Interviewer: One arginine dominates this site, and much of the nanobody gathers around it. The target is an HMA domain-containing protein from an unclassified member of the Spirochaetota, possibly just one domain of it, and the binder is a single-domain antibody. Here are the sequences, each numbered straight along the chain.
Target: MGHCSGCDGNCSGESCDTHSHGDCGGCEDITLTIKNFSQEAGRASLKMLSRFTAVKKSRLSGNKLLFKLASPSEITRIKSFLKDKGIQLV
Starting nanobody: QVQLVESGGGLVQPGGSLRLSCAASGFTFDDYIMGWFRQDPGKEREFVAALISEVNETAYADSVKGRFTISRDNAKNTLYLQMNNPKPEDTAVYYCARSGGSLRDFLRGNADYWGQGTQVTVSS

Co-folded model of the target and the binder:
Amino acid sequence: MGHCSGCDGNCSGESCDTHSHGDCGGCEDITLTIKNFSQEAGRASLKMLSRFTAVKKSRLSGNKLLFKLASPSEITRIKSFLKDKGIQLV
Amino acid sequence: QVQLVESGGGLVQPGGSLRLSCAASGFTFDDYIMGWFRQDPGKEREFVAALISEVNETAYADSVKGRFTISRDNAKNTLYLQMNNPKPEDTAVYYCARSGGSLRDFLRGNADYWGQGTQVTVSS
């Protein structure tokens, strides 16, 4: 089954029986664009995103990182982390 | 070679405390998700706690939030689980685990390496 978003615990998410990802009312859809894209940068970014507890359903579409964010205040920290690791964002 | 060796298990009274240790060798924590699972005989392993050093985060199962704390000591390359206010339901074999994969997969019990386990028994 699909991965349960950051709302999977006791909120909502796809990996839960009745907690589908569509139930994550507090999650925000995020799109970040990788400047000077390479496949290496894309894979590294997805791996890094997969480690944040607030990040759900991350994927790469072209040069864009798409994910759901269960804690909107975390976006600044996530962007800073990616930039510190050499990921260039638009 | 990667090794994970748990210690510190034993008998503890409800409301007391116990600290488990997991001595790790062959890698550094910064690149991996580390954590604790527990298992009763005949049951599936259950996630307890994770330390995601790369992003400086922790995660806990709802059943242990507020009572258990995961931490590490970089100098000793050792992972800890501080168990405060343990309950009889916390009785289990506790396993240290490491994963290079996603947090989601780790929370589901997918790990690269496991320790041998240490028994914790909570009784009155």
Which arginine is it, and what meets it?

Designer: It is the target's Arg51, on a helix. In the starting model, the binder's Glu54 forms a salt bridge with it, Ile33, Ile52 and Val55 pack against it, and the backbones of Asp31, Gly100 and Gly101 hydrogen-bond to it. Next to it lies a loop, Phe52 to Val55, and beyond that Arg77, which pairs with the binder's Glu57. All of this, poses and outcomes alike, is what a structure prediction model expects, not something measured, and real binding may differ.

Interviewer: The starting nanobody is the first template, then. The first candidate is p.Thr58Ile/p.Gly100Arg/p.Arg104Asn. In the template, Thr58 grazes target Thr53, Gly100 gives its backbone hydrogen bond to Arg51, and Arg104 lightly touches His3 and Ser15. Is it correct to say that this variant outperforms the template in binding the target?

Designer: Incorrect; it is predicted to underperform by a wide margin, so the template stays. The model finds no dependable placement for the variant, which leaves no new contacts to read. An arginine at position 100 would bring positive charge towards Arg51, a plausible problem, but three mutations arrive together and none can be blamed alone.

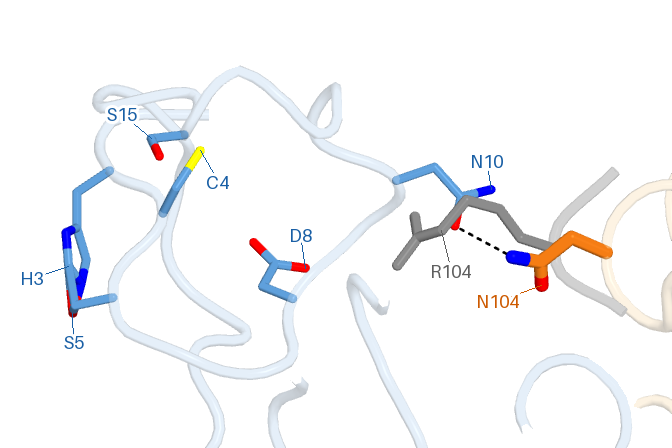
Close-up of p.Arg104Asn, with the old side chain in gray, the new one in orange and target residues including His3, Asp8 and Ser15 in blue. Dashes in these pictures mark polar contacts in a single prediction; some don't hold up in repeat predictions, and the text doesn't count them.

Interviewer: Next is p.Glu57Asn. Glu57 packs on target Phe52, Thr53 and Arg77. Its side chain hydrogen-bonds to Thr53, both backbone and side chain, and forms a salt bridge with Arg77, although it also sits near the like-charged Glu74. Is the nanobody a worse binder after this mutation than the template is?

Designer: Yes, it is predicted to bind far worse, and the template is unchanged. No reliable pose emerges for Asn57. The likely reason is charge: asparagine is neutral, so it cannot replace the salt bridge to Arg77.

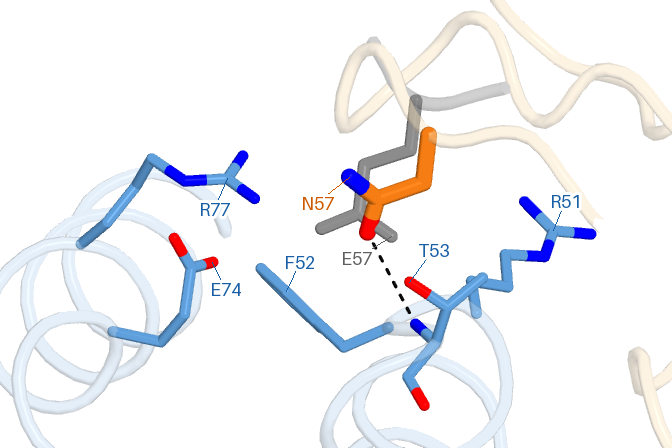
Close-up of p.Glu57Asn with target residues Arg51, Phe52, Thr53, Glu74 and Arg77.

Interviewer: Now p.Gly101Asn. Gly101 has no side chain to offer, and its backbone hydrogen-bonds to target Arg51. Would the candidate bind better or worse?

Designer: Worse, apparently, going by the prediction, so the template holds. The modelled pose moves, and Asn101 merely brushes Arg51. The backbone hydrogen bond from Asp31 to Arg51 disappears as well. A side chain probably needs room that glycine leaves free.

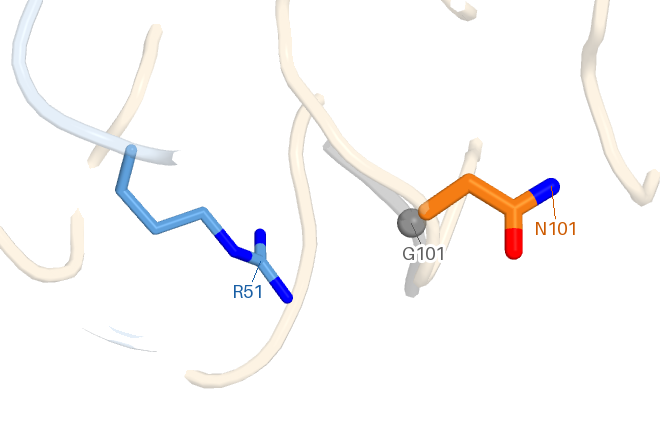
Close-up of p.Gly101Asn beside target Arg51.

Interviewer: The same glycine, with its backbone bond to Arg51, is replaced in p.Gly101His. Is the effect on predicted binding increased, decreased or unchanged?

Designer: Decreased, and the template remains as it is. The model does not settle on a position for His101, so its contacts are unknown. Histidine is bulkier still than asparagine, so the result is consistent with a lack of space here.

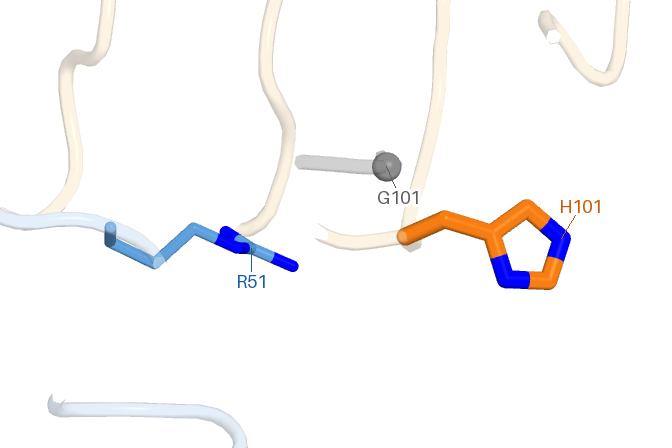
Close-up of p.Gly101His beside target Arg51.

Interviewer: Back to Glu57, with its salt bridge to Arg77 and its hydrogen bonds to Thr53. The mutation is p.Glu57Leu. Is it correct to say that this variant outperforms the template in binding the target?

Designer: Incorrect; it is expected to fall far short, and the template stays. Again there is no trustworthy pose. Leucine is greasy and uncharged, so it can supply neither the salt bridge nor the hydrogen bonds. Together with the asparagine result, this suggests that the acid itself matters.

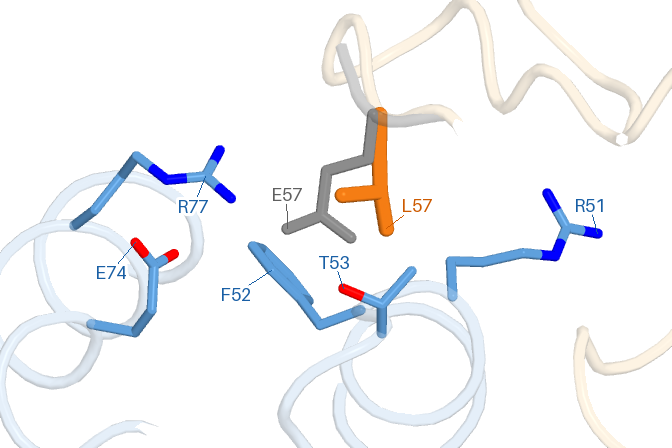
Close-up of p.Glu57Leu, laid onto the earlier design's pose, with target residues Arg51, Phe52, Thr53, Glu74 and Arg77.

Interviewer: Then p.Ser99Glu/p.Arg104Lys/p.Arg108Lys. Ser99 skims target Arg51, Arg104 lightly touches His3 and Ser15, and Arg108 lightly touches His3. Is this a worse binder than the template?

Designer: Yes, it is predicted to bind worse, so nothing carries forward. The pose shifts, Glu99 still only skims Arg51, and neither lysine keeps a lasting contact with the target. An acid near Arg51 sounds attractive, yet no salt bridge appears. The contacts do not show which of the three does the harm.

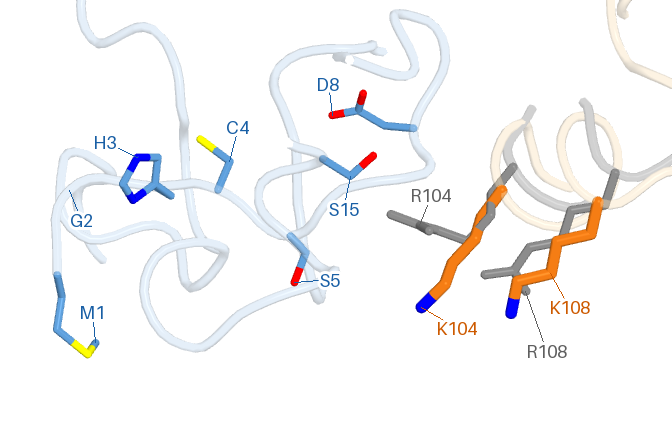
Close-up of p.Arg104Lys/p.Arg108Lys with target residues including Met1, His3, Asp8 and Ser15.

Interviewer: Position 104 by itself now: p.Arg104Tyr, replacing the arginine that lightly touches His3 and Ser15. Would it bind better or worse?

Designer: Worse, by the model's estimate, and the template is kept. Tyr104 has no dependable placement, so the contacts offer no explanation. Its large aromatic ring may simply fit poorly here.

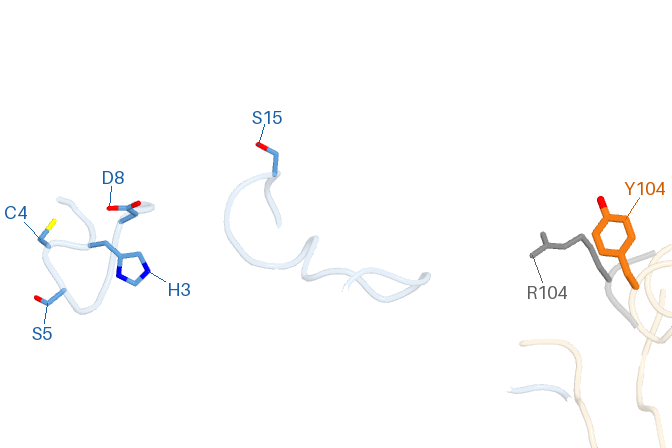
Close-up of p.Arg104Tyr with target residues including His3, Cys4, Asp8 and Ser15.

Interviewer: The same arginine becomes glutamine in p.Arg104Gln. Is predicted binding increased, decreased or unchanged?

Designer: Increased. This candidate becomes the new template, so Gln104 is carried forward. The pose shifts, and Gln104 now lightly touches target Ser12, Val55 and Lys56. A plausible reason is that glutamine stays polar without arginine's positive charge, which suits a spot near a lysine, and without the bulk of tyrosine.

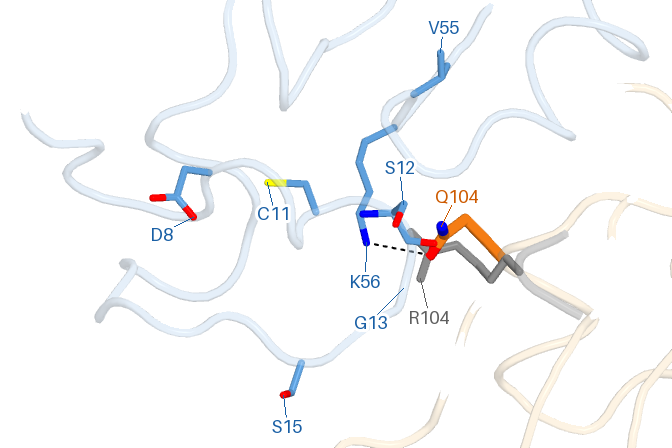
Close-up of p.Arg104Gln with target residues including Asp8, Ser12, Val55 and Lys56.

Interviewer: From that template comes p.Gly100Phe/p.Ser102Phe/p.Gln104Arg. Gly100 hydrogen-bonds to Arg51 through its backbone, Ser102 grazes target Ser50, and Gln104 has the light contacts just described. Is it correct to say that this variant outperforms the template in binding the target?

Designer: Incorrect; it is predicted to do far worse, and the template with Gln104 stands. No pose is reliable enough to read. Two large aromatic rings may crowd this loop while arginine restores a positive charge near Lys56, but the shares cannot be separated.

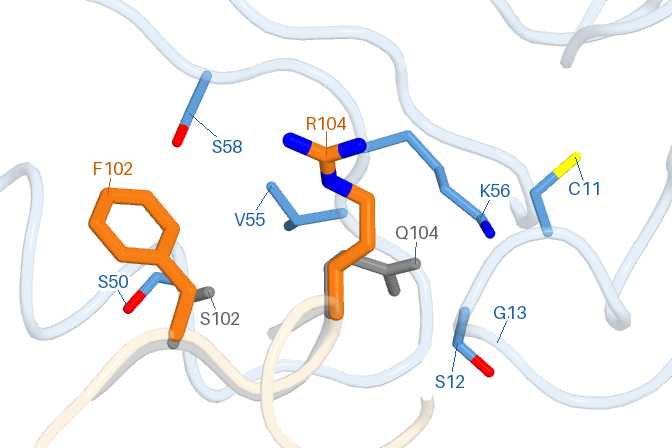
Close-up of p.Ser102Phe/p.Gln104Arg, laid onto the earlier design's pose, with target residues including Ser50, Val55 and Lys56.

Interviewer: Take Ser102, which only grazes Ser50, and make it p.Ser102Tyr. Is the nanobody now a worse binder than the template?

Designer: Yes, it is expected to bind worse, so the template stays. Tyr102 itself gains contact, packing on target Leu46, Lys47 and Ser50, and in the shifted pose Glu54 forms a salt bridge with Lys85. But Leu103 loses both its backbone pairing with Ser50 and its packing on Thr53. The bulky ring probably displaces its neighbor.

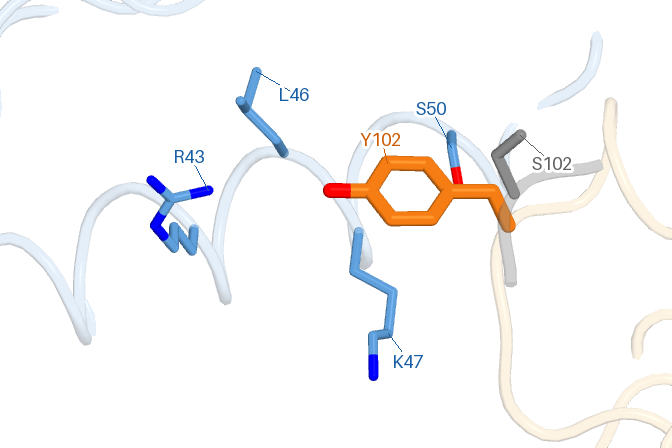
Close-up of p.Ser102Tyr with target residues Arg43, Leu46, Lys47 and Ser50.

Interviewer: Next, p.Leu107Phe. Leu107 has no lasting contact with the target. Does this candidate bind better than the template, or worse?

Designer: Neither; the prediction is about the same, and the template is retained. The pose shifts, but Phe107 makes only slight contact with target Met1. The position seems to lie at the margin, where a larger side chain finds little to hold.

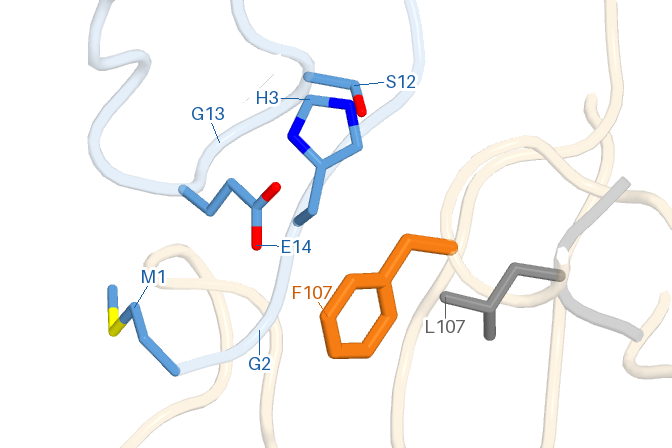
Close-up of p.Leu107Phe with target residues including Met1, His3, Ser12 and Glu14.

Interviewer: Now p.Tyr32Asp/p.Ile33Tyr/p.Glu54His. All three old residues meet Arg51: Tyr32 lightly, Ile33 by packing, and Glu54 through its salt bridge, with additional packing on Phe81. Is predicted binding increased, decreased or unchanged?

Designer: Decreased, and by a lot, so the template holds. No pose can be relied on. Histidine lacks the firm negative charge that Glu54 offers Arg51, which may contribute, though the other two mutations could matter as much.

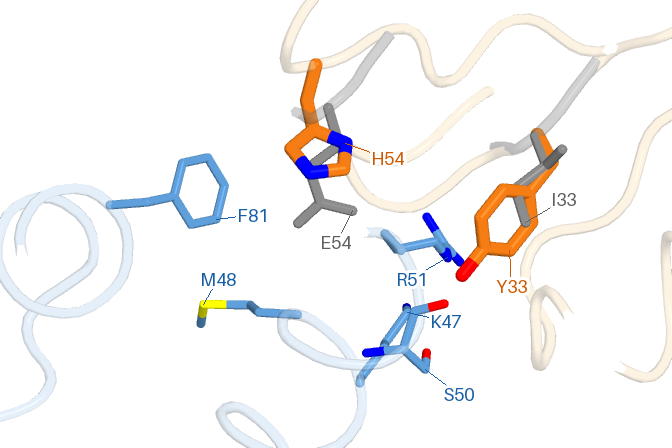
Close-up of p.Ile33Tyr/p.Glu54His, laid onto the earlier design's pose, with target residues Lys47, Met48, Ser50, Arg51 and Phe81.

Interviewer: Ser102 again, still only grazing Ser50, this time as p.Ser102Leu. Is it correct to say that this variant outperforms the template in binding the target?

Designer: Incorrect; it is predicted to underperform badly, and the template is unchanged. Leu102 packs on target Lys47 and Ser50, but Leu103 loses its backbone pairing with Ser50. As with tyrosine, extra bulk at 102 seems to cost the neighboring residue its grip.

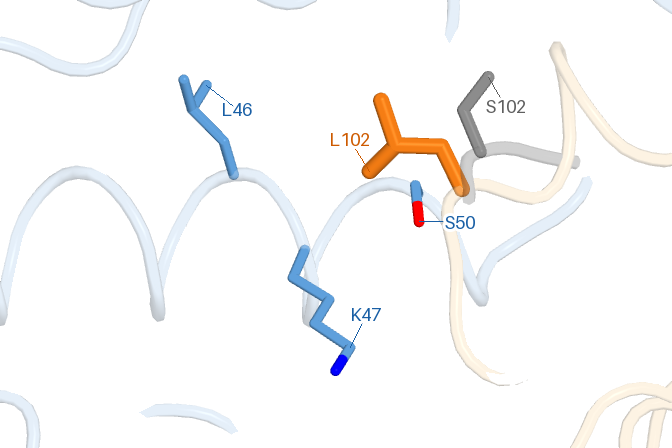
Close-up of p.Ser102Leu with target residues Leu46, Lys47 and Ser50.

Interviewer: Then p.Val55Thr/p.Ala59Asn/p.Leu103Tyr. Val55 packs on target Arg51, Phe52 and Phe81 and hydrogen-bonds to Arg77 through its backbone. Ala59 grazes Thr53. Leu103 pairs backbone to backbone with Ser50 and packs on Thr53. Is this a worse binder than the template?

Designer: No, it is predicted to bind better, and it becomes the new template with all three mutations. Thr55 gives up Phe81 but keeps the other contacts, Asn59 still grazes Thr53, and Tyr103 keeps both the pairing and the packing. In the shifted pose Ser102 now packs on Ser50, while Ile52 loses Arg51. These modest changes do not really explain the gain, and no single mutation can claim it.

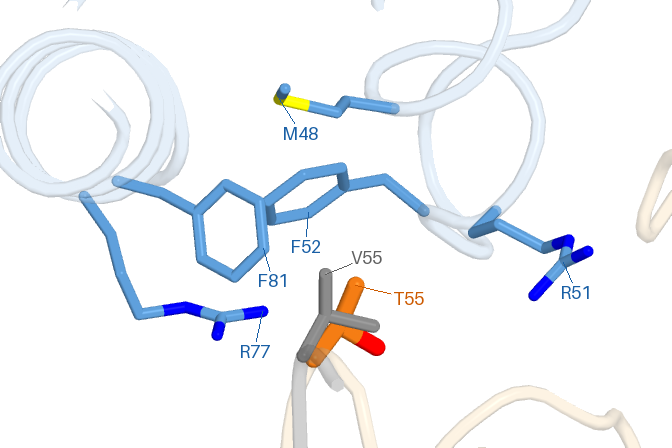
Close-up of p.Val55Thr with target residues Met48, Arg51, Phe52, Arg77 and Phe81.

Interviewer: On this template, p.Asn59Leu replaces the asparagine that grazes Thr53. Would it bind better or worse?

Designer: Much worse, according to the prediction, so Asn59 stays in the template. Leu59 does pack on Thr53, and the shifted pose adds contacts from Ile52, Thr55 and Tyr103. But Glu57 loses its packing on Phe52 and its salt bridge with Arg77. Losing that charge pairing is the likeliest cost.

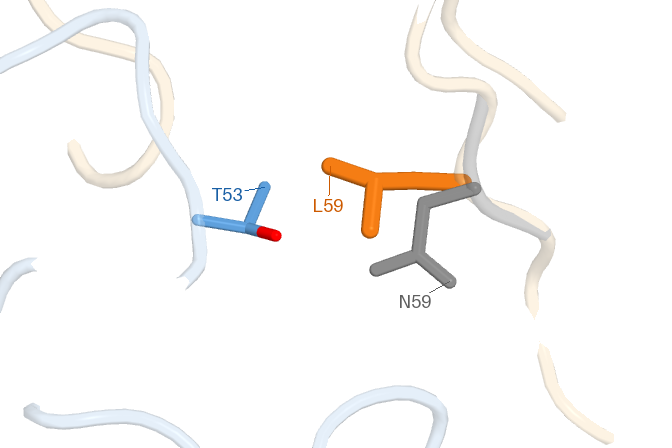
Close-up of p.Asn59Leu at target Thr53, with the old binder laid onto the new pose.

Interviewer: Ser102 now packs on Ser50. With p.Ser102Asn, is predicted binding increased, decreased or unchanged?

Designer: Decreased, and strongly, so the template keeps its serine. Asn102 packs on Ser50 just as serine does, so the listed contacts do not explain the drop.

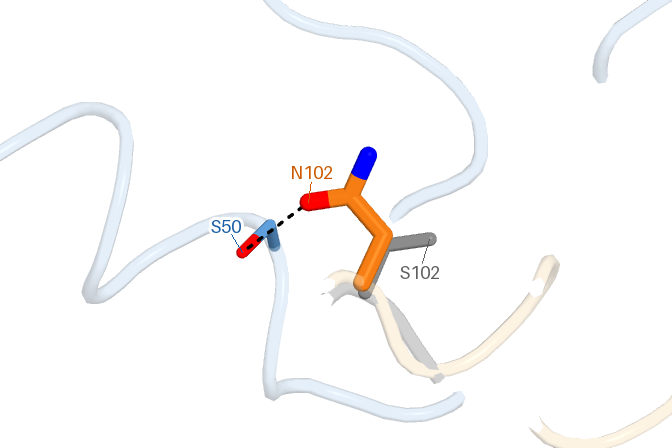
Close-up of p.Ser102Asn at target Ser50, with the old binder laid onto the new pose.

Interviewer: Next is p.Thr55Asn/p.Ser102Gly/p.Gln104Arg. Thr55 packs on Arg51 and Phe52, with a backbone hydrogen bond to Arg77. Ser102 packs on Ser50, and Gln104 now packs on Lys56. Is it correct to say that this variant outperforms the template in binding the target?

Designer: Incorrect; it is expected to be far weaker, and the template remains. The model offers no firm pose. Arginine would put like charge near Lys56, a reasonable suspect, but the three effects are entangled.

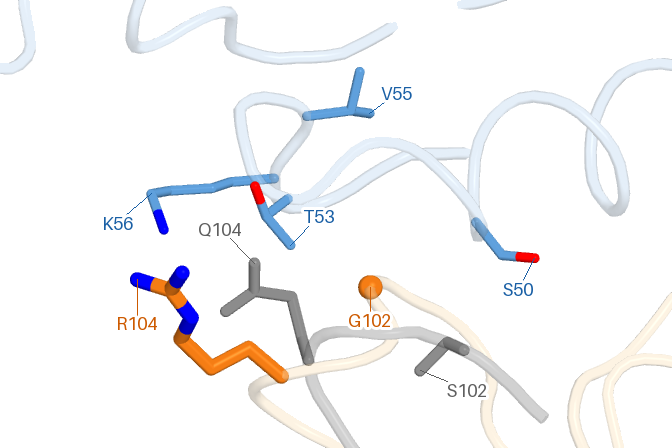
Close-up of p.Ser102Gly/p.Gln104Arg with target residues Ser50, Thr53, Val55 and Lys56.

Interviewer: And p.Thr55Ile/p.Tyr103Leu/p.Gln104Leu? Thr55 and Gln104 have the contacts just given, and Tyr103 pairs with Ser50 through the backbone and packs on Thr53. Is the nanobody a worse binder than the template?

Designer: Yes, it is predicted to bind far worse, and the template does not change. Without a dependable pose, the contacts cannot say why. All three replacements are greasy, so lost polarity may play a part, but no single one can be singled out.

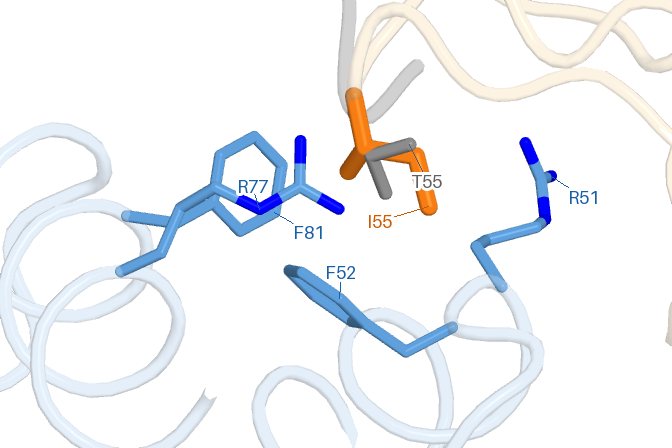
Close-up of p.Thr55Ile with target residues Arg51, Phe52, Arg77 and Phe81.

Interviewer: Consider p.Ser53Asn/p.Tyr103Leu/p.Gln104Arg. Ser53 has no lasting contact with the target, while Tyr103 holds Ser50 and Thr53 and Gln104 packs on Lys56. Would it bind better or worse?

Designer: Far worse, the model suggests, so the template stands. No reliable pose is available. Positions 103 and 104 return to their starting residues here, and arginine again brings positive charge towards Lys56, but the effect cannot be assigned to one mutation.

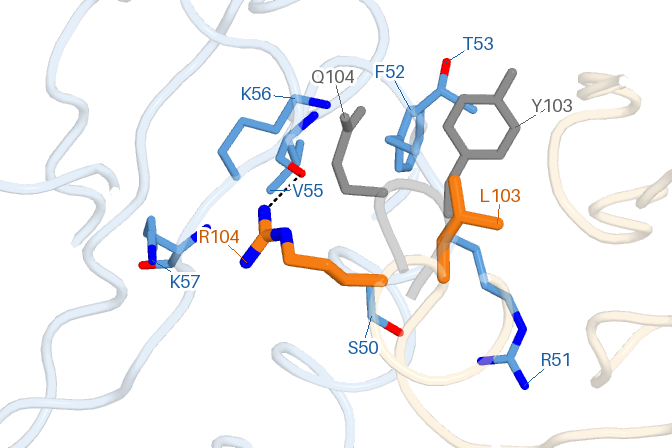
Close-up of p.Tyr103Leu/p.Gln104Arg with target residues including Ser50, Phe52, Thr53 and Lys56.

Interviewer: Which design stands at the end?

Designer: The template carrying p.Val55Thr/p.Ala59Asn/p.Leu103Tyr/p.Arg104Gln. It is predicted to bind far better than the starting nanobody, though confidence in its modelled interface is only moderate.
Final nanobody: QVQLVESGGGLVQPGGSLRLSCAASGFTFDDYIMGWFRQDPGKEREFVAALISETNETNYADSVKGRFTISRDNAKNTLYLQMNNPKPEDTAVYYCARSGGSYQDFLRGNADYWGQGTQVTVSS

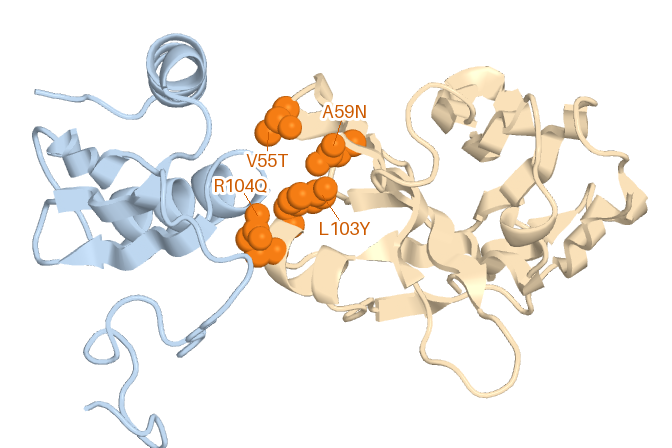
The whole final complex, with the target in pale blue, the binder in pale orange and the side chains that differ from the start as orange spheres.

Interviewer: So what does this target want from a binder?

Designer: The predictions favor acids for its two arginines. Glu57 is the clearer case: it meets Arg77 and Thr53, and both neutral replacements fare far worse. Glu54 pairs with Arg51, but its only replacement comes within a group, so its importance is an inference.

Near Arg51, the predictions favor glycine at 101, since asparagine and histidine both do worse. Gly100 also reaches Arg51 through its backbone, but it is replaced only in groups. At 102, small serine is favored: tyrosine, leucine and asparagine each lose on their own, even though all three touch the target.

At 104, near Lys56, glutamine is favored over arginine and tyrosine. Lysine, asparagine and leucine appear there only in losing groups, so they are less clearly ruled out.

Thr55, Asn59 and Tyr103 arrive together in a gain, so their separate worth stays open, although leucine at 59 is clearly disfavored. The things to avoid are losing the acid at 57, adding side chains at 101, enlarging 102, and judging a mutation by its own new contacts when its neighbors may be losing theirs.